Antibody variants against an acidic surface of SUMO3

How does a protein grip a surface crowded with carboxylates? Glutamate and aspartate are comfortable in water, and a binder that covers them has to repay the lost hydration with salt bridges, hydrogen bonds and close packing. That was the problem posed by our target, small ubiquitin-related modifier 3, or SUMO3, at a site made of acidic loops and a short helix.

The target sequence: MSEEKPREGVKTENDHINLKVAGQDGSVVQFKIKRHTPLSKLMKAYCERQGLSIRQIRFRFDGQPINETDTPAQLEMEDEDTIDVFQQQTGGSC

The starting antibody Fv: VH: QVQLVQSGAEVKKPGASVKVSCKASGYTFTDYVMHWVRQAPGQGLEWMGYIHPKKGAAKYNEKFRGKATMTSDTSASTAYMELSSLRSDDTAVYYCARSPVGERYFDYWGQGTTVTVSS VL: DIVMTQSPSTLSASVGDRVTITCKASQDIDSHLAWYQQKPGKAPKLLISDASTLQSGVPSRFSGSGSGTEFTLTISSLQPDDFATYFCQQYYRRPRTFGQGTKLEIK

Predicted structure:
Amino acid sequence: MSEEKPREGVKTENDHINLKVAGQDGSVVQFKIKRHTPLSKLMKAYCERQGLSIRQIRFRFDGQPINETDTPAQLEMEDEDTIDVFQQQTGGSC
Amino acid sequence: QVQLVQSGAEVKKPGASVKVSCKASGYTFTDYVMHWVRQAPGQGLEWMGYIHPKKGAAKYNEKFRGKATMTSDTSASTAYMELSSLRSDDTAVYYCARSPVGERYFDYWGQGTTVTVSS
Amino acid sequence: DIVMTQSPSTLSASVGDRVTITCKASQDIDSHLAWYQQKPGKAPKLLISDASTLQSGVPSRFSGSGSGTEFTLTISSLQPDDFATYFCQQYYRRPRTFGQGTKLEIK
Repeated sequence: MSEEKPREGVKTENDHINLKVAGQDGSVVQFKIKRHTPLSKLMKAYCERQGLSIRQIRFRFDGQPINETDTPAQLEMEDEDTIDVFQQQTGGSC
Repeated sequence: QVQLVQSGAEVKKPGASVKVSCKASGYTFTDYVMHWVRQAPGQGLEWMGYIHPKKGAAKYNEKFRGKATMTSDTSASTAYMELSSLRSDDTAVYYCARSPVGERYFDYWGQGTTVTVSS
Repeated sequence: DIVMTQSPSTLSASVGDRVTITCKASQDIDSHLAWYQQKPGKAPKLLISDASTLQSGVPSRFSGSGSGTEFTLTISSLQPDDFATYFCQQYYRRPRTFGQGTKLEIK
């Protein structure tokens, strides 16, 4: 069974990074996430914290949509990188 | 067998542009990020940036923003770097180097393309 | 930018010697460090990733150690094929940066 502390080598691959989530209003919320954890977890946490539905907003990194299964490692994200949040054009149903 | 084959040497005048190609074979092109690294004569290595093959997003070392443009053609398994407004201090060997998505070190390198900028 | 400083810049040694090359980072980079070998007129070749993970096909006489800000590359018994220039590279954050290189020469 894997230990809570990272194994040698695995620690460097799955270390936590701090990501900023920037709203269109200029707000910034910071999240800590492991490099190999799906970003859907961060997006869900952001929506819960902001009182928003995930269907109402979109997340982008470097101008590209973030897919539910994308991880920070897969997108080449690094510490202090910014994810941009945009309103979906018309409010969709939940 | 992994191979990264770069286009041939170029001699250019100041103010010109050059586009270097890097054709990949022997692996799934979209599983690896393509980086560009330069080595000026008698100098060390400088990371210039990368192109993400699936997302199409490029990231640049700030030093080369506006100088280099990195693109890729997934159907041809080829990455490109264009250098604009060439100056004599752009004279260097330019390498493409791949990194598995999510890793960050360069496990295979192209043979290098020498770009010489002279009056 | 994270500055990588290698020492020595030039190292003269004989076949069979144990040699050590040091790389210092200007800030903590955890273990996100690679070592490359470059021979004249050739592209660099990856030797070690994650400070200590030896790459496939690289002779076991090469080893790496360190974490944080100080790292070493060791060749336990120098062979003729090992005379080259060695670079460390951090990949903790952008921009990626390399040490200035250590030229290993035959004595």

The structures and binding outcomes here were all computed, with no affinity measurements behind them. HC and LC mark the antibody's heavy and light chains, and numbering is sequential along each chain.

In the starting model, LC R93, R94 and R96 faced target D79, E78 and D81. HC V33 and Y50 lay against target E76, while HC H52 and V101 met target Q74. HC K55, K59 and R104 paired with target D70, D62 and E78, respectively. Each mutant was built from the best design so far, which I'll call the working design, and compared with it.

1. Basically, HC Y50→P with LC Y92→P, R94→N and R96→G pushed predicted binding downward. LC R94 had formed salt bridges with target E78 and D81 and a hydrogen bond to the backbone of target E76, while LC R96 had also paired with target E78. HC Y50 had rested on target E76, and LC Y92 had grazed target E78. The mutant could not be placed reliably. Losing positive charge beside these acids was a plausible cause, though the prolines may also have distorted the backbone.

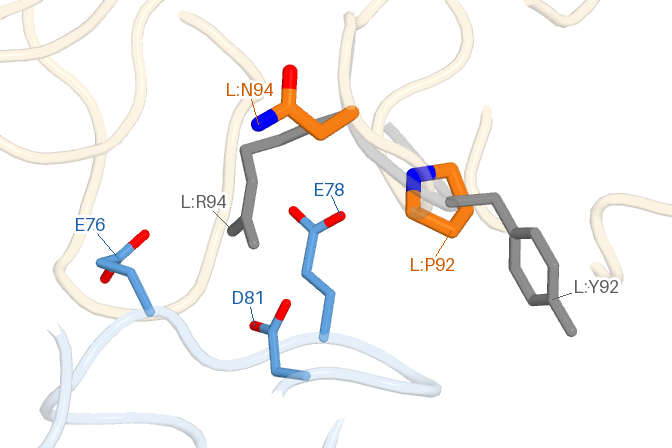
LC R94→N and Y92→P are overlaid on the earlier pose near target E76, E78 and D81, with old side chains gray, new ones orange and target residues blue. Dashes in these pictures mark polar contacts in a single prediction; the text follows the consensus of the predictions, so the two can differ.

2. Binding to the target after HC E103→K was predicted to improve. The glutamate, in the third HC binding loop, had only brushed target E76, whereas the lysine formed a salt bridge with target E13. Reversing the charge probably helped both by offering that pairing and by removing an acid from an acidic neighborhood. The edit was carried forward.

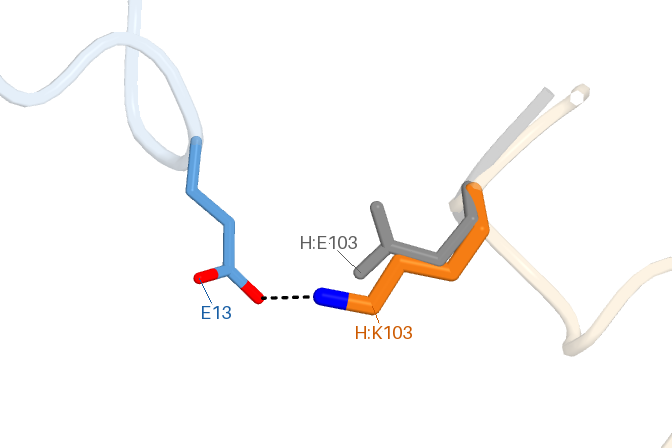
HC E103→K is shown with target E13.

3. Introduced into the working design, HC K55→V and LC S52→N produced a gain in predicted binding. In the second HC loop, the lysine had paired with target D70 and leaned on target L75; the valine packed against target Q64 instead. LC position 52 had no lasting contact before or after. An exposed salt bridge can be worth little once its hydration cost is paid, which might explain why this one was dispensable, but neither edit was tested alone. Both were kept.

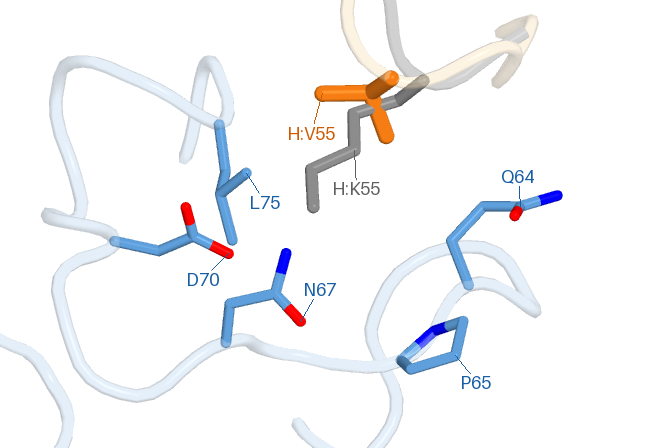
HC K55→V is shown among target Q64, P65, D70 and L75.

4. Together, HC H52→S, V55→Y and V101→L with LC D30→S pushed predicted binding sharply downward. HC H52 had hydrogen-bonded to the backbone of target Q74 and packed against target L75. HC V55 and V101 had rested on target Q64 and Q74, while LC D30 had no regular partner. No dependable pose emerged. Serine may have been too short to replace histidine, or the larger side chains may have crowded the site.

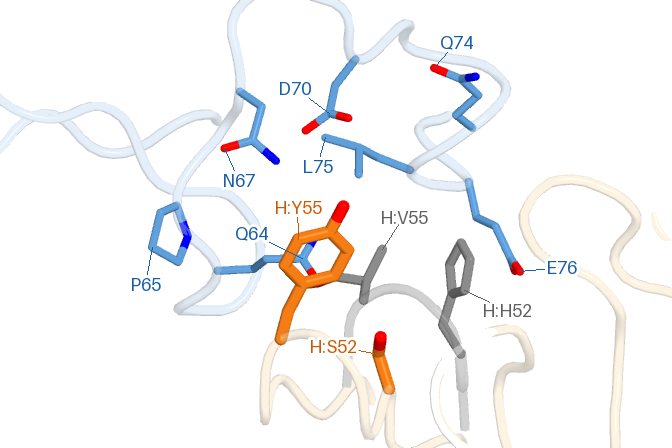
HC V55→Y and H52→S appear beside target Q64, D70, Q74 and L75.

5. Computed binding after HC V33→R, H52→N, V101→L and K103→V was greatly reduced. These edits replaced the residues packed along target Q74, L75 and E76, plus HC K103, which held no steady contact in the current working design. An arginine near target E76 might sound attractive, but it needs room as well as an opposite charge. With the mutant's placement uncertain, crowding remained only one possible explanation.

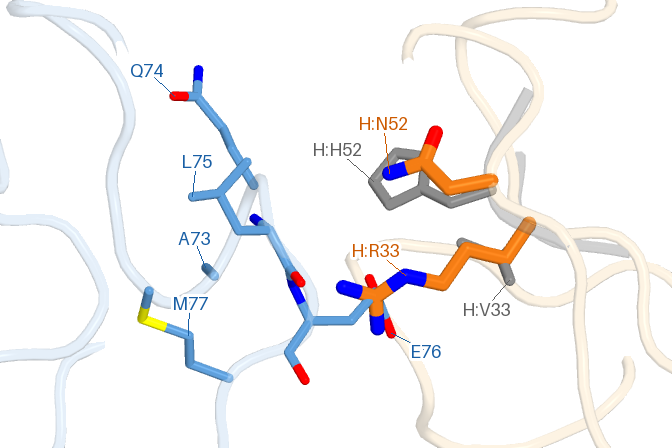
HC V33→R and H52→N are superimposed on the earlier pose beside target Q74, L75 and E76.

6. Introduced into the working design, HC Y50→D and G56→Y with LC Y92→N and R94→W produced a large loss in predicted binding. Tryptophan could not reproduce the salt bridges from LC R94 to target E78 and D81, and aspartate put a negative charge where HC Y50 had met target E76. HC G56 and LC Y92 had made only glancing contacts. The new geometry was unresolved, but a poorer charge match seemed likely.

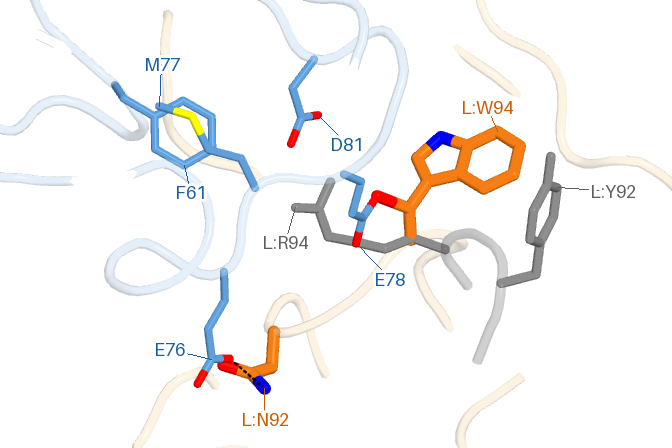
LC R94→W and Y92→N are drawn with target F61, E76, E78 and D81.

7. Basically, HC V101→L with LC H32→Y drove modelled binding far down. The valine had packed against target Q74, the histidine had no stable contact, and the mutant found no convincing pose. Notice that every mutant containing HC L101 had fared badly. That suggested a tight fit against the target helix, although the leucine never appeared without other edits.

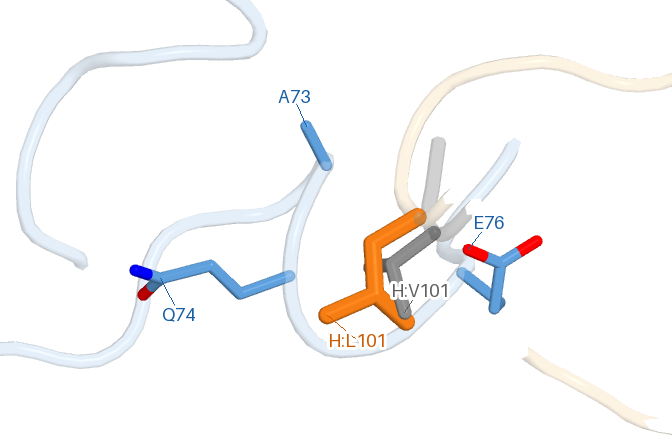
HC V101→L is laid onto the earlier pose near target A73, Q74 and E76.

8. Binding after HC G56→R and K103→F with LC R94→G and R96→Y was predicted to be much weaker. The LC arginines that had paired with target E78 and D81 were gone, as was the charge at HC position 103. The added arginine, at a position that had skimmed target Q64, did not rescue the combination. There was no trustworthy pose to inspect, but the location of a positive charge plausibly mattered.

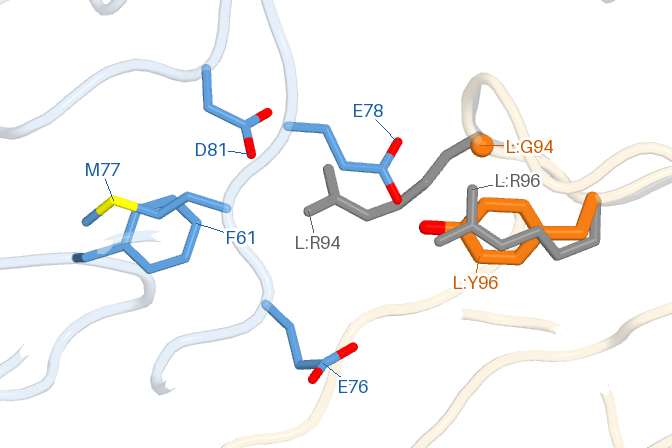
LC R94→G and R96→Y are overlaid on the earlier pose with target E76, E78 and D81.

9. Placed in the working design, HC G56→M, A57→S and G102→L with LC D30→H produced a steep loss in computed binding. HC G102 had used its backbone to hydrogen-bond with target R35 and E76, while the other positions had touched the target lightly at most. Glycine permits close approaches and backbone angles that leucine resists, so I would suspect that edit. It was not isolated, however, and the mutant's contacts could not be assigned.

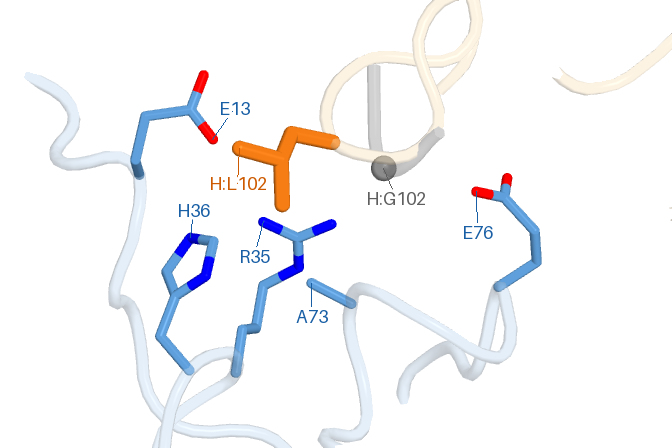
HC G102→L is set on the earlier pose among target E13, R35, H36 and E76.

10. On its own, HC K103→E pushed predicted binding sharply downward. This reversed the edit in mutant 2 and left the complex without a reliable arrangement. Here was the instructive part: the lysine had no persistent contact in the working design, so a broken salt bridge could not readily explain the loss. Longer-range repulsion between glutamate and the acidic surface was a reasonable inference.

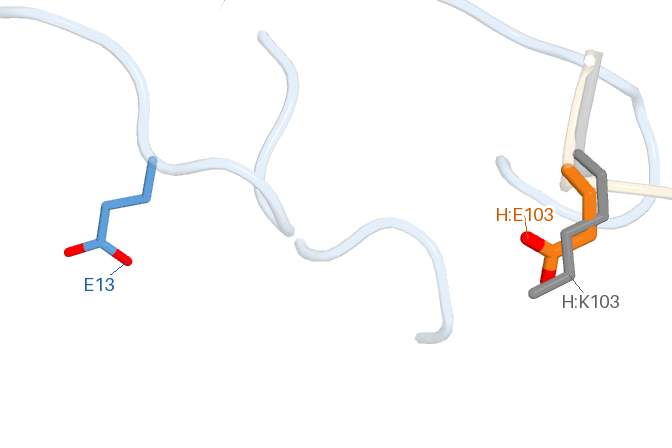
HC K103→E is shown with target E13.

11. Modelled binding after HC Y50→R and LC Y92→W was greatly reduced. The HC tyrosine had packed against target E76, and the LC tyrosine had just reached target E78. No clear pose showed what replaced those contacts. Perhaps arginine packed less well than the ring, or tryptophan was too bulky. Either way, extra positive charge was no guarantee of a better prediction.

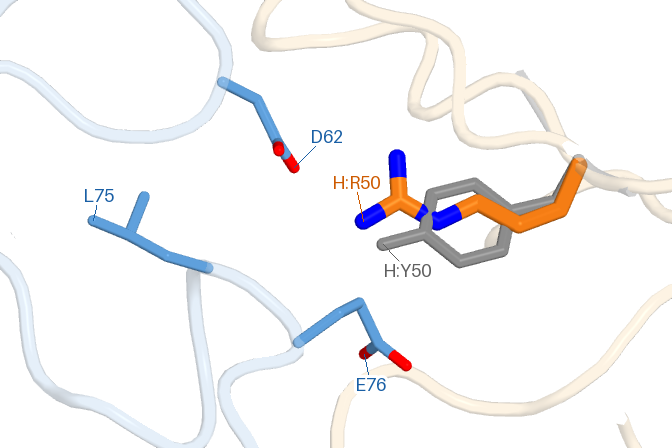
HC Y50→R is superimposed on the earlier pose near target D62, L75 and E76.

12. Introduced alone into the working design, HC H52→K produced a large loss in predicted binding. Histidine had offered a hydrogen bond to the backbone of target Q74 and a flat face against target L75. Lysine can donate hydrogen bonds too, but from the end of a long, flexible chain. Although the mutant could not be positioned with confidence, the result suggested that this spot depended on the compact ring's geometry.

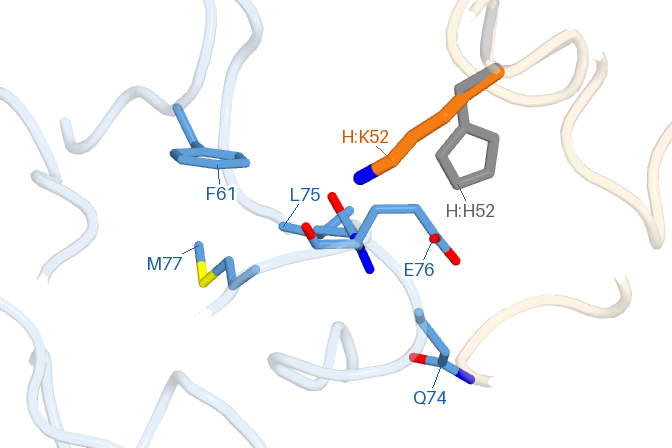
HC H52→K is laid onto the earlier pose beside target F61, Q74, L75 and E76.

13. Basically, HC V33→E with K59→H sent computed binding far downward. The first edit put an acid where valine had touched target E76. The second replaced a lysine that had packed and paired with target D62 by a shorter, mostly neutral side chain. Both could have worsened the charge match, though no settled pose was available to support that reading.

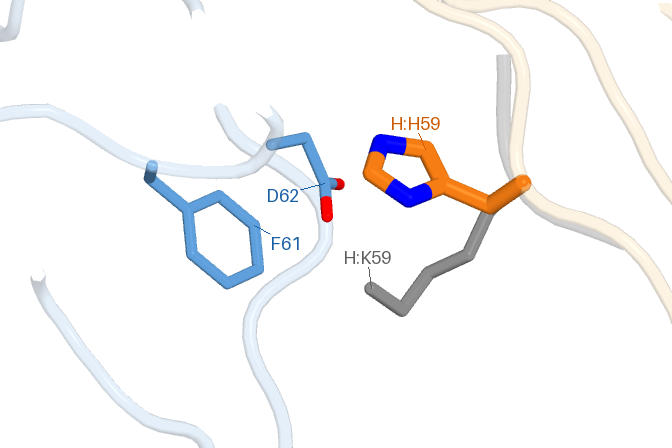
HC K59→H is overlaid on the earlier pose with target F61 and D62.

14. Binding after HC K103→L and LC R93→Y was predicted to fall steeply. LC R93 had formed a salt bridge with target D79, whereas HC K103 had lacked a fixed partner. Each edit removed a positive charge, which probably weakened attraction to the site. The new contacts were uncertain, and the two effects could not be separated.

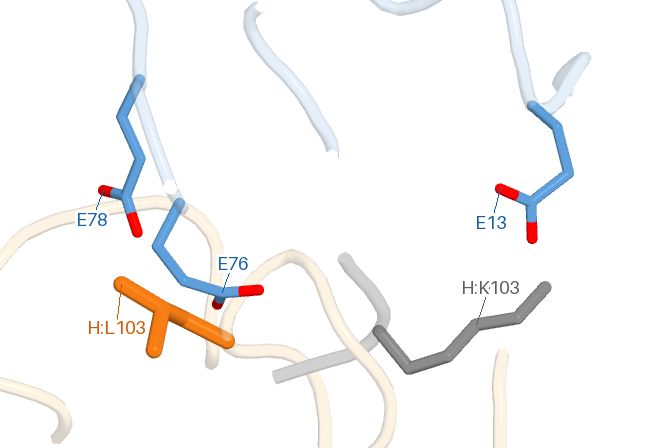
HC K103→L is set on the earlier pose near target E13, E76 and E78.

15. Introduced into the working design, still mutant 3, HC V33→I, V55→R and P100→L with LC N52→S produced a gain in predicted binding. HC R55 kept the packing against target Q64, added target L75, and hydrogen-bonded to the backbones of target F61, Q64 and P65. HC I33 lay against target E76, as valine had. HC L100 lost proline's faint contact with that residue, and LC position 52 remained without a partner. Arginine's broad, branched tip may have engaged the backbone as neither lysine nor valine could, but the gain belonged to the whole set, and all four edits were kept.

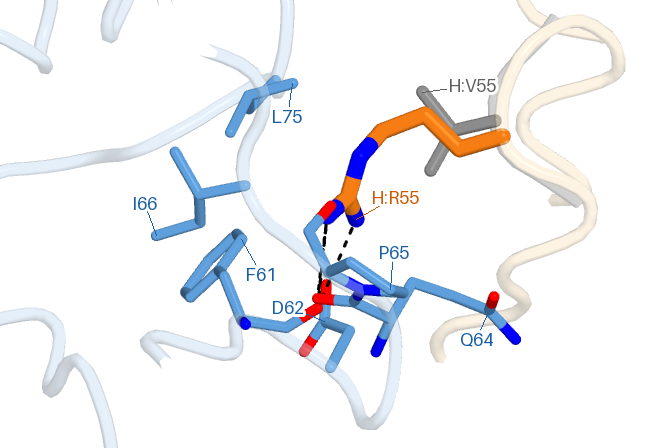
HC V55→R is shown among target F61, Q64, P65 and L75.

Mutant 15 was the best design overall, with predicted binding far better than at the start and an interface modelled with moderate confidence. Its net edits were HC V33→I, K55→R, P100→L and E103→K, the LC having returned to its starting sequence.

The final design: VH: QVQLVQSGAEVKKPGASVKVSCKASGYTFTDYIMHWVRQAPGQGLEWMGYIHPKRGAAKYNEKFRGKATMTSDTSASTAYMELSSLRSDDTAVYYCARSLVGKRYFDYWGQGTTVTVSS VL: DIVMTQSPSTLSASVGDRVTITCKASQDIDSHLAWYQQKPGKAPKLLISDASTLQSGVPSRFSGSGSGTEFTLTISSLQPDDFATYFCQQYYRRPRTFGQGTKLEIK

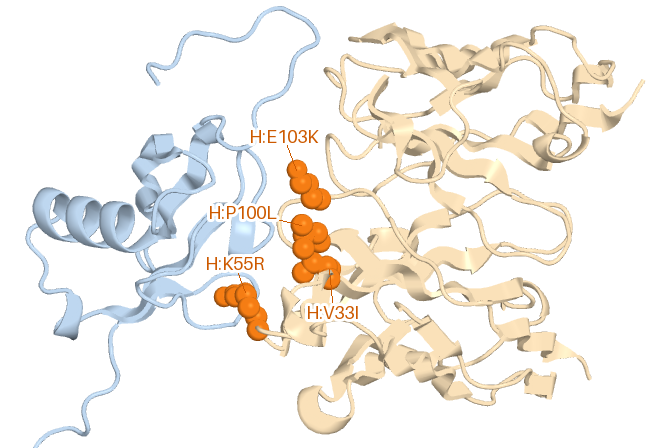
The whole final complex is shown with the target pale blue, the binder pale orange and the side chains that differ from the start as orange spheres.

So what did this target want? The predictions favored positive side chains placed at particular acids: LC R94 at target E78 and D81, LC R96 at target E78, HC K59 at target D62, and HC K103 near target E13. Of these, only HC position 103 was tested alone, and lysine beat glutamate in both directions.

Between those charges, the predictions favored fit and backbone recognition. That meant histidine at HC position 52 against target Q74 and L75, arginine at HC position 55 reaching the target backbone, valine or isoleucine at HC position 33, and the compact HC V101 and G102.

They argued most directly against glutamate at HC position 103 and lysine at HC position 52. Less directly, since the edits came in groups, they argued against removing the arginines of the third LC loop, adding acids opposite target E76, or enlarging HC V101 and G102. Even on so acidic a surface, positive charge appeared to help only where the side chain's shape also suited the site.